# Designing a minibinder for an SH3b domain-containing protein

The target is an SH3b domain-containing protein from Burkholderiaceae, possibly just one domain of it.

Target sequence: MSVAAQIVVAAQTAAANSVPIQRTVSDGPFTVVAGGLGSGETVTMQVQDASGNWQNVPSAIAPQLGSTVPALVMAYPGIFRFAKTATAAAVGVVLYSI

Starting binder, 90 residues: SQADQQRFYKRFRRKALEEIIREARRRGKRMRDLTEEDAAEIVELILRGFDFESDDDRSFFRIMLRINFRQFVDAAERLERELRRRGLLQ

Predicted structure:
């Protein structure tokens, strides 16, 4: 069994949103990692609603990634994206799944 | 934690599938024939069965059910066939 890795935001200093990532009911849970975030720098998981608008995933479900919380886990299906703030170091966002 | 989230999702998913089966029967429809209006109503019935800590949490699960409704129907059809095969459903 191997872990698949998908770069959803290439490592960069610029603020960026990932492309939409669809996870179906048949996909398993996944982990998202953004290492190297500095003070005040974040990656926020968003979910697309039925009208096509992006909503922040509640922090109780998916924490905002930051310098002290570099990874999150998501077991639920949806159409997601990851919104990265500008960062001093080049920071990317990687999705790991089985 | 990942384990907590997966445990909740298994319970939530099973309840959602059971509700879809029940509501299709009550409405006299095959699950694949449920309309968008049916789906909206069934989603609200599913959500009513859970105590969410916040309206934001409830809204997230509403989004999840609405966006993936067809996939949940597909899973519900498989569950119904399995239950009939085991003699647990008529």
């Amino acid at each position: 069994m191997s872990v698949a890795a998908q770069i959803v935001v290439a490592a960069q200093t610029a603020a960026a949103n990932s492309v939409p990532i669809q996870r179906t009911v048949s996909d398993g849970p996944f982990t998202v990692v953004a290492g190297g975030l500095g003070s005040g720098e974040t990656v926020t998981m968003q979910v697309q609603d039925a009208s096509g608008n992006w909503q922040n995933v509640p922090s109780a479900i998916a924490p905002q990634l930051g310098s002290t919380v570099p990874a999150l886990v998501m077991a639920y299906p949806g159409i997601f994206r990851f919104a990265k703030t500008a960062t001093a170091a080049a920071v990317g966002v990687v999705l790991y799944s089985i | 934690s990942q384990a907590d989230q997966q445990r909740f999702y298994k319970r939530f998913r099973r309840k959602a599938l059971e509700e879809i089966i029940r509501e299709a029967r009550r409405r006299g429809k095959r699950m694949r024939d449920l309309t968008e209006e049916d789906a909206a109503e069934i989603v609200e019935l599913i959500l009513r069965g859970f105590d969410f800590e916040s309206d934001d949490d409830r809204s997230f699960f509403r989004i999840m059910l609405r966006i993936n409704f067809r996939q949940f129907v597909d899973a519900a059809e498989r569950l119904e066939r399995e239950l009939r095969r085991r003699g647990l459903l008529q």

The site spans strands and loops, including target T24–V25, V47–A50, V57–P63 and V73–F80, and faces the binder's helices 1 and 3. All structures and binding effects here, however plausible, are computed predictions rather than measurements. Each trial mutates the reference, the best design so far.

## Trial 1

Problem: Binder F61, in helix 3, packs against target I61 and Y76. Is the F61→Y variant predicted to at least match the reference?

Solution: No, it falls far short, with no reliable binding pose. The added hydroxyl may be hard to accommodate against this largely nonpolar patch.

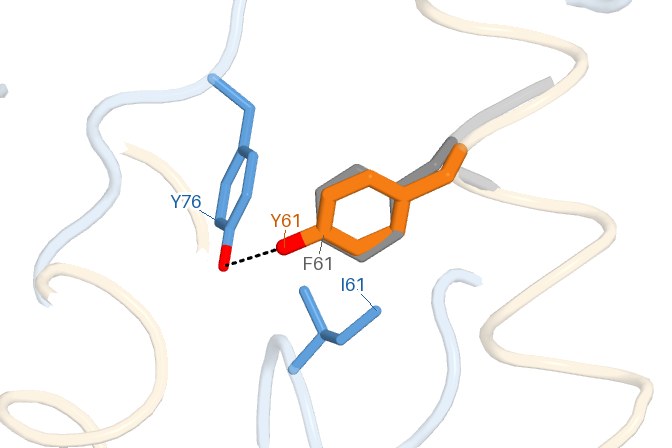
F61→Y near target I61 and Y76, with the old side chain gray, the new one orange and target residues blue. Each close-up shows one of several predicted models, with close polar atoms joined by dashes; the text goes by what most predictions agree on, which may be fewer bonds.

## Trial 2

Problem: In helix 3, binder S59 has no lasting target contact, while Q71 touches target T24 and V25 and hydrogen-bonds to V25's backbone. Does S59→N/Q71→D help or hinder predicted binding?

Solution: It helps, and the variant becomes the reference. N59 makes no lasting contact either, and D71 rests on target V25 without the hydrogen bond. These contacts do not explain the gain, and neither mutation can be credited alone.

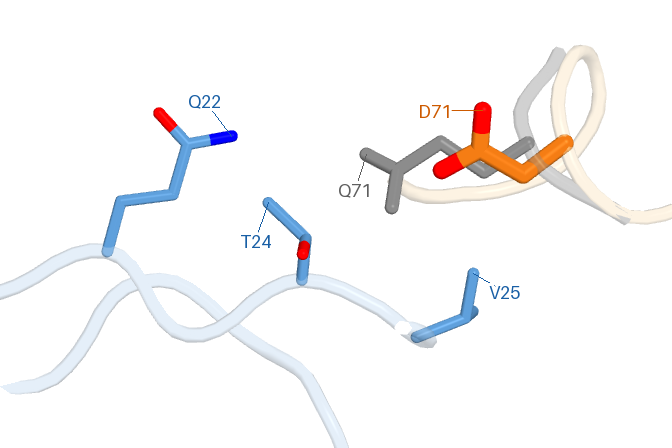
Q71→D near target Q22, T24 and V25.

## Trial 3

Problem: In helix 1, binder Q5 hydrogen-bonds to the backbone of target I61 and A75 and packs against A75 and Y76; Q6 touches target P29. Is Q5→V/Q6→W tolerated without loss of predicted affinity?

Solution: No, much is lost, and no pose is modelled with confidence. Valine cannot make glutamine's side-chain hydrogen bonds and tryptophan may be too bulky; either could be responsible.

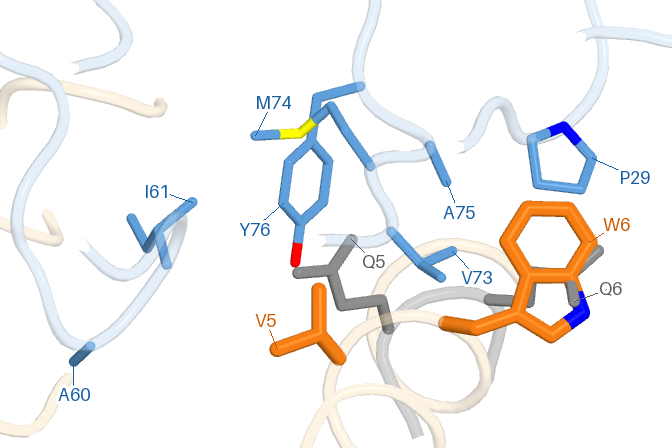
Q5→V/Q6→W near target P29, A60, I61 and V73–Y76.

## Trial 4

Problem: Binder Q5 still bonds to the target backbone at I61 and A75, and I67, in helix 3, lies against target D49, A50 and I79. Is predicted binding up, down or flat after Q5→Y/I67→M?

Solution: Up, and both mutations enter the reference. Y5 packs against target A60 and I61, with a backbone hydrogen bond to Y76; M67 keeps D49 and A50. Binder Q2 gains backbone bonds to target A60 and V73. Helix 1 may be better seated, though methionine could also contribute.

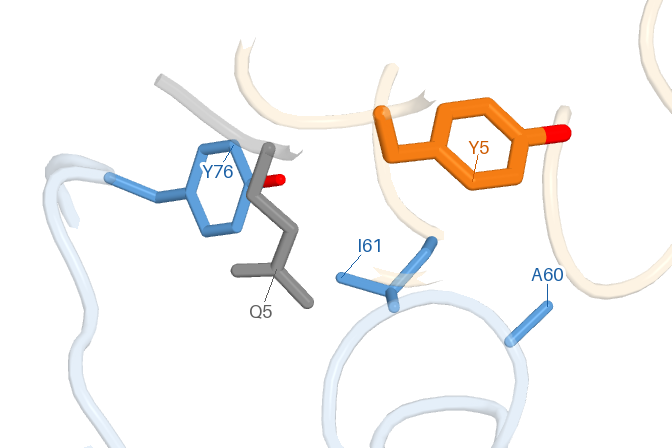
Q5→Y near target A60, I61 and Y76, with the old binder laid onto the new pose.

## Trial 5

Problem: Binder R11, in helix 1, has no persistent target contact, and M67 touches target D49 and A50. Does R11→E/M67→R leave predicted binding unchanged?

Solution: Yes, roughly, so the reference stays. E11 also lacks lasting contact, while R67 trades packing for a hydrogen bond to target Q48. This partly polar patch seems to accept either kind of interaction.

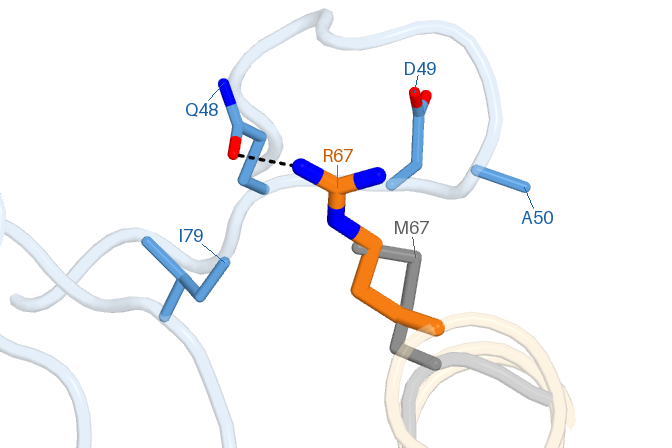
M67→R near target Q48, D49, A50 and I79.

## Trial 6

Problem: Binder F60, in helix 3, nestles among target V47, V57, P58, I61, Y76 and F80. Is the F60→L variant predicted to bind worse than the reference?

Solution: Yes, far worse, with no dependable pose. Leucine is hydrophobic too, but probably cannot fill this pocket as a flat aromatic ring does.

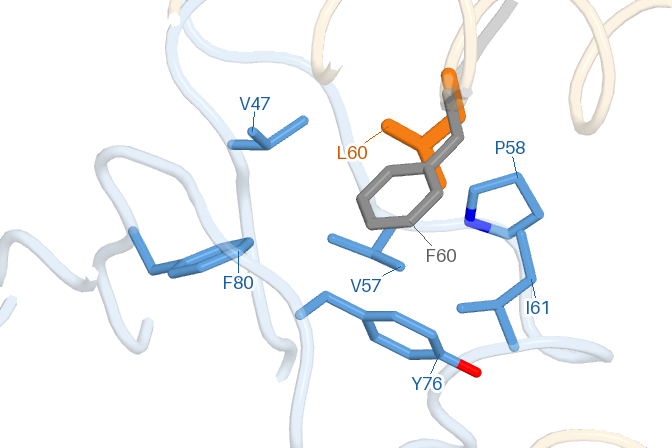
F60→L near target V47, V57, P58, I61, Y76 and F80, with the variant laid onto the earlier design's pose.

## Trial 7

Problem: Binder F60 occupies that pocket, and F72, also in helix 3, touches target V25 and P77. Does F60→Y/F72→Y meet the reference's bar for predicted binding?

Solution: No, it falls short. Y60 loses target F80 and gains M74, while Y72 keeps the same partners. A hydroxyl may fit poorly in the hydrophobic pocket, but its effect is not isolated.

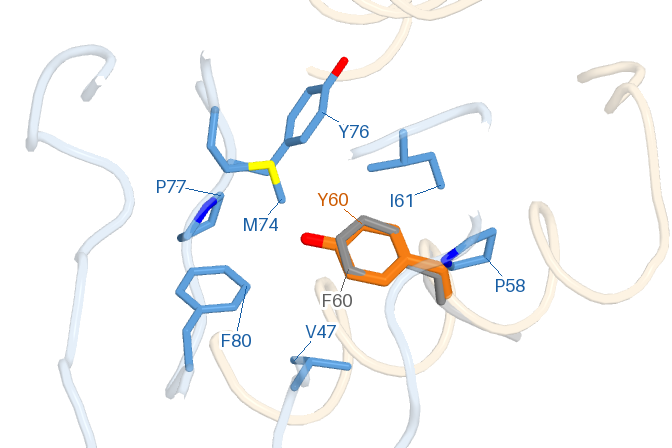
F60→Y near target V47, P58, I61, M74, Y76, P77 and F80.

## Trial 8

Problem: Binder F60 reaches across the pocket from target P58 to F80. Is F60→I an asset or a liability for predicted binding?

Solution: A large liability. I60 keeps target V57, P58 and I61 but loses V47, Y76 and F80, and helix 1's contacts shift. As with leucine, a smaller aliphatic side chain apparently leaves the pocket underfilled.

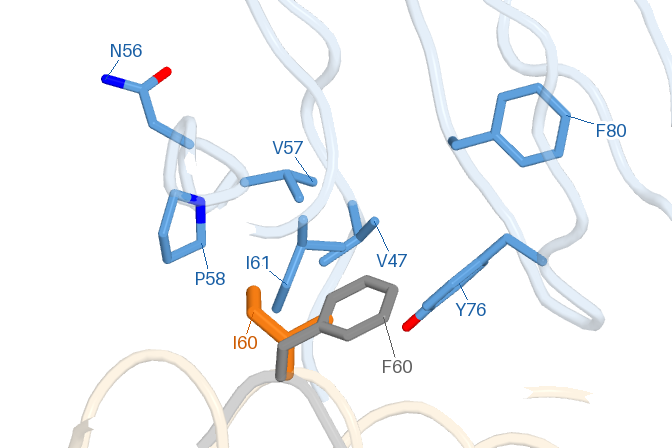
F60→I near target V47, N56, V57, P58, I61, Y76 and F80.

## Trial 9

Problem: Binder Y9, in helix 1, rests against target Y76 and P77. Does predicted affinity hold up after Y9→F?

Solution: No, it drops, although F9 touches the same residues. The hydroxyl appears useful, but the contacts do not show why.

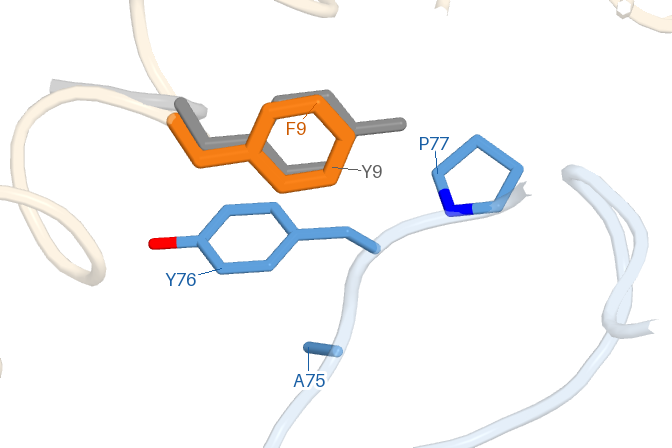
Y9→F near target A75, Y76 and P77.

## Trial 10

Problem: Binder S1, at the N-terminus, grazes target A60, and F61 packs against target I61. Does predicted binding rise, fall or stay flat after S1→Y/F61→Y?

Solution: It falls. Y1 finds no stable contact, Y61 only brushes target I61 and Y76, and binder Q2 loses target A60 and P63. Given trial 1, Y61 is the likelier cause.

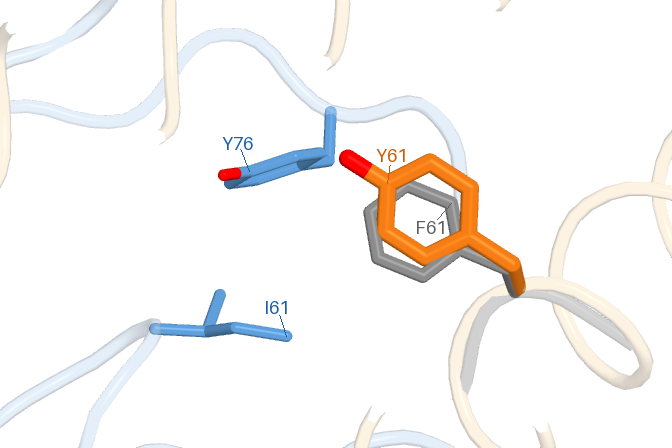
F61→Y near target I61 and Y76.

## Trial 11

Problem: In helix 3, binder D57 touches target I61, and D71 touches target V25. Is predicted binding the same after D57→E/D71→V?

Solution: No, it drops sharply. E57 adds target P58 and V71 keeps V25, but binder Q6 loses its bond to target V73, Y9 leaves P77, and F72 leaves V25. The interface may be shifting, and either mutation could be the cause.

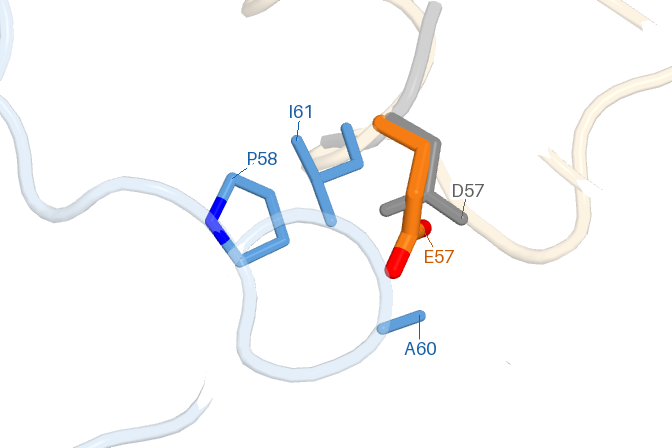
D57→E near target P58, A60 and I61.

## Trial 12

Problem: Binder F61 lies against target I61, and M67 against target D49 and A50. Is F61→Y/M67→Y expected to bind more weakly than the reference?

Solution: Yes, much more weakly. Y67 hydrogen-bonds to target Q48 and packs against A50 and I79, but Y61 makes only glancing contact, and helix 1 loses its bonds to target A60 and V73. Y61 is again suspect, though Y67 may share the blame.

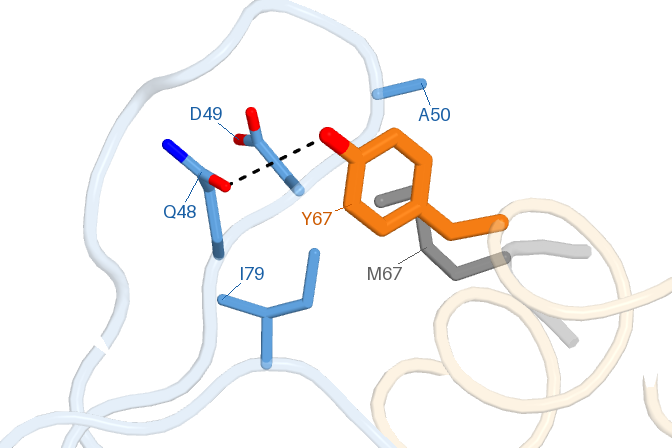
M67→Y near target Q48, D49, A50 and I79.

## Trial 13

Problem: Binder Q2 hydrogen-bonds to the backbone of target A60 and V73 and touches P63; D71 touches target V25. Is Q2→R/D71→N predicted to do at least as well as the reference?

Solution: No, it falls well short. R2 keeps those bonds and swaps target P63 for L72, while N71 stays on V25. Such small contact changes do not explain the loss. As in trial 11, D71's negative charge is gone, which may matter.

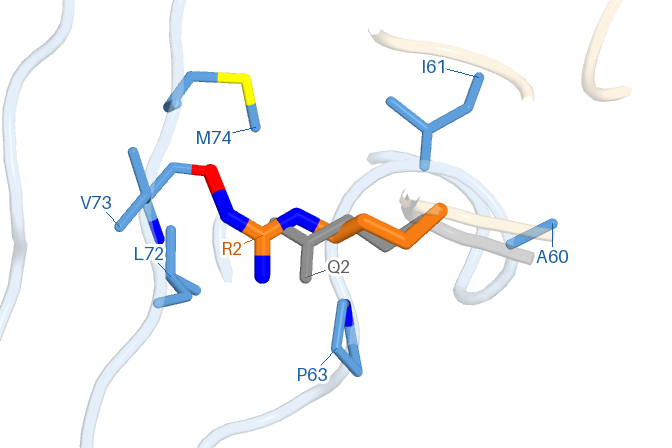
Q2→R near target A60, I61, P63 and L72–M74.

## Trial 14

Problem: Binder N68, in helix 3, packs against target P77. Does N68→T improve predicted binding or harm it?

Solution: It improves binding in the model, and T68 joins the reference. The partner is still target P77; threonine's methyl group may suit the nonpolar proline ring better than an amide does.

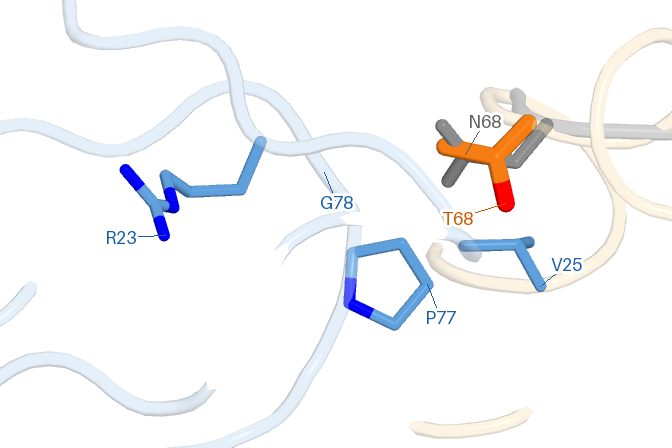
N68→T near target R23, V25, P77 and G78.

## Trial 15

Problem: Binder E53, in a loop, just brushes target A60. Is E53→R tolerated with no cost in predicted affinity?

Solution: Yes, it is about unchanged, and the reference stays. R53 makes no lasting contact, and binder Y5 loses its bond to target Y76. Charge seems to matter little at this peripheral position.

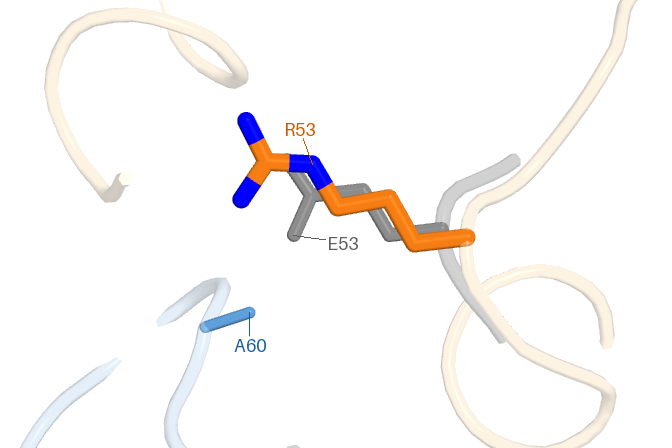
E53→R near target A60.

## Trial 16

Problem: Binder Y5 packs against target A60 and I61, and D57 against I61. Up, down or flat: what is predicted for Y5→Q/D57→V?

Solution: About flat, so the reference stays. Q5 regains its bonds to the backbone of target I61 and A75, binder V57 touches target I61, and binder Q2 loses its backbone bonds. Helix 1 seems to have alternative workable arrangements, though the two mutations could offset each other.

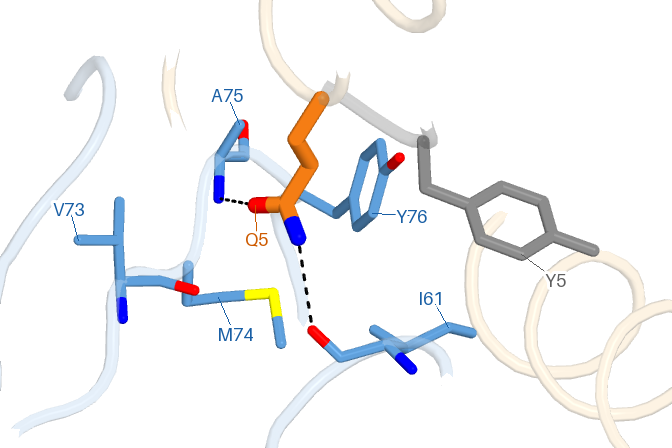
Y5→Q near target I61 and V73–Y76, with the old binder laid onto the new pose.

## What this target wants

The best design comes from trial 14 and carries Q5→Y/S59→N/I67→M/N68→T/Q71→D. It is predicted to bind far better than the starting binder, with a confidently modelled interface.

Final sequence: SQADYQRFYKRFRRKALEEIIREARRRGKRMRDLTEEDAAEIVELILRGFDFESDDDRNFFRIMLRMTFRDFVDAAERLERELRRRGLLQ

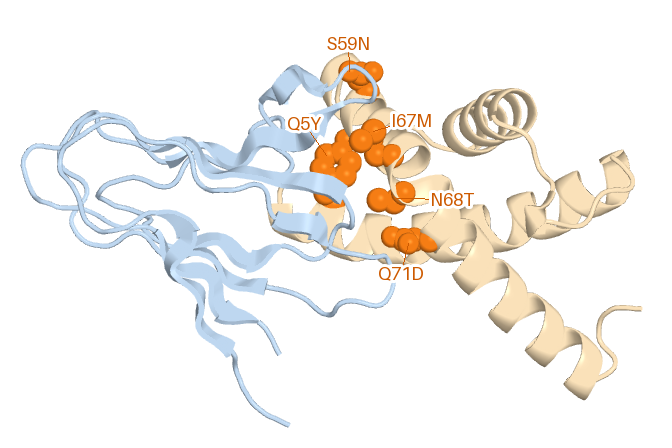
The final complex, with the target pale blue, the binder pale orange and side chains that differ from the start as orange spheres.

The predictions favor a hydrophobic core on binder helix 3: F60 in the pocket lined by target V47, V57, P58, I61, Y76 and F80, with F61 beside it. Around target P77, they favor binder Y9 over phenylalanine and T68 over asparagine. Aspartate looks preferable at binder 71, beside target V25, although that position never changes alone.

On helix 1, binder Q2 and Q6 bond to the target backbone, and position 5 appears to accept tyrosine or glutamine. Binder 67 seems to take methionine or arginine, and peripheral positions 11 and 53 appear to tolerate charge reversal.

The predictions argue most clearly against leucine or isoleucine at binder 60 and tyrosine at 61. They also disfavor the pairs Q5→V/Q6→W, F60→Y/F72→Y, D57→E/D71→V and Q2→R/D71→N, without showing which member is responsible.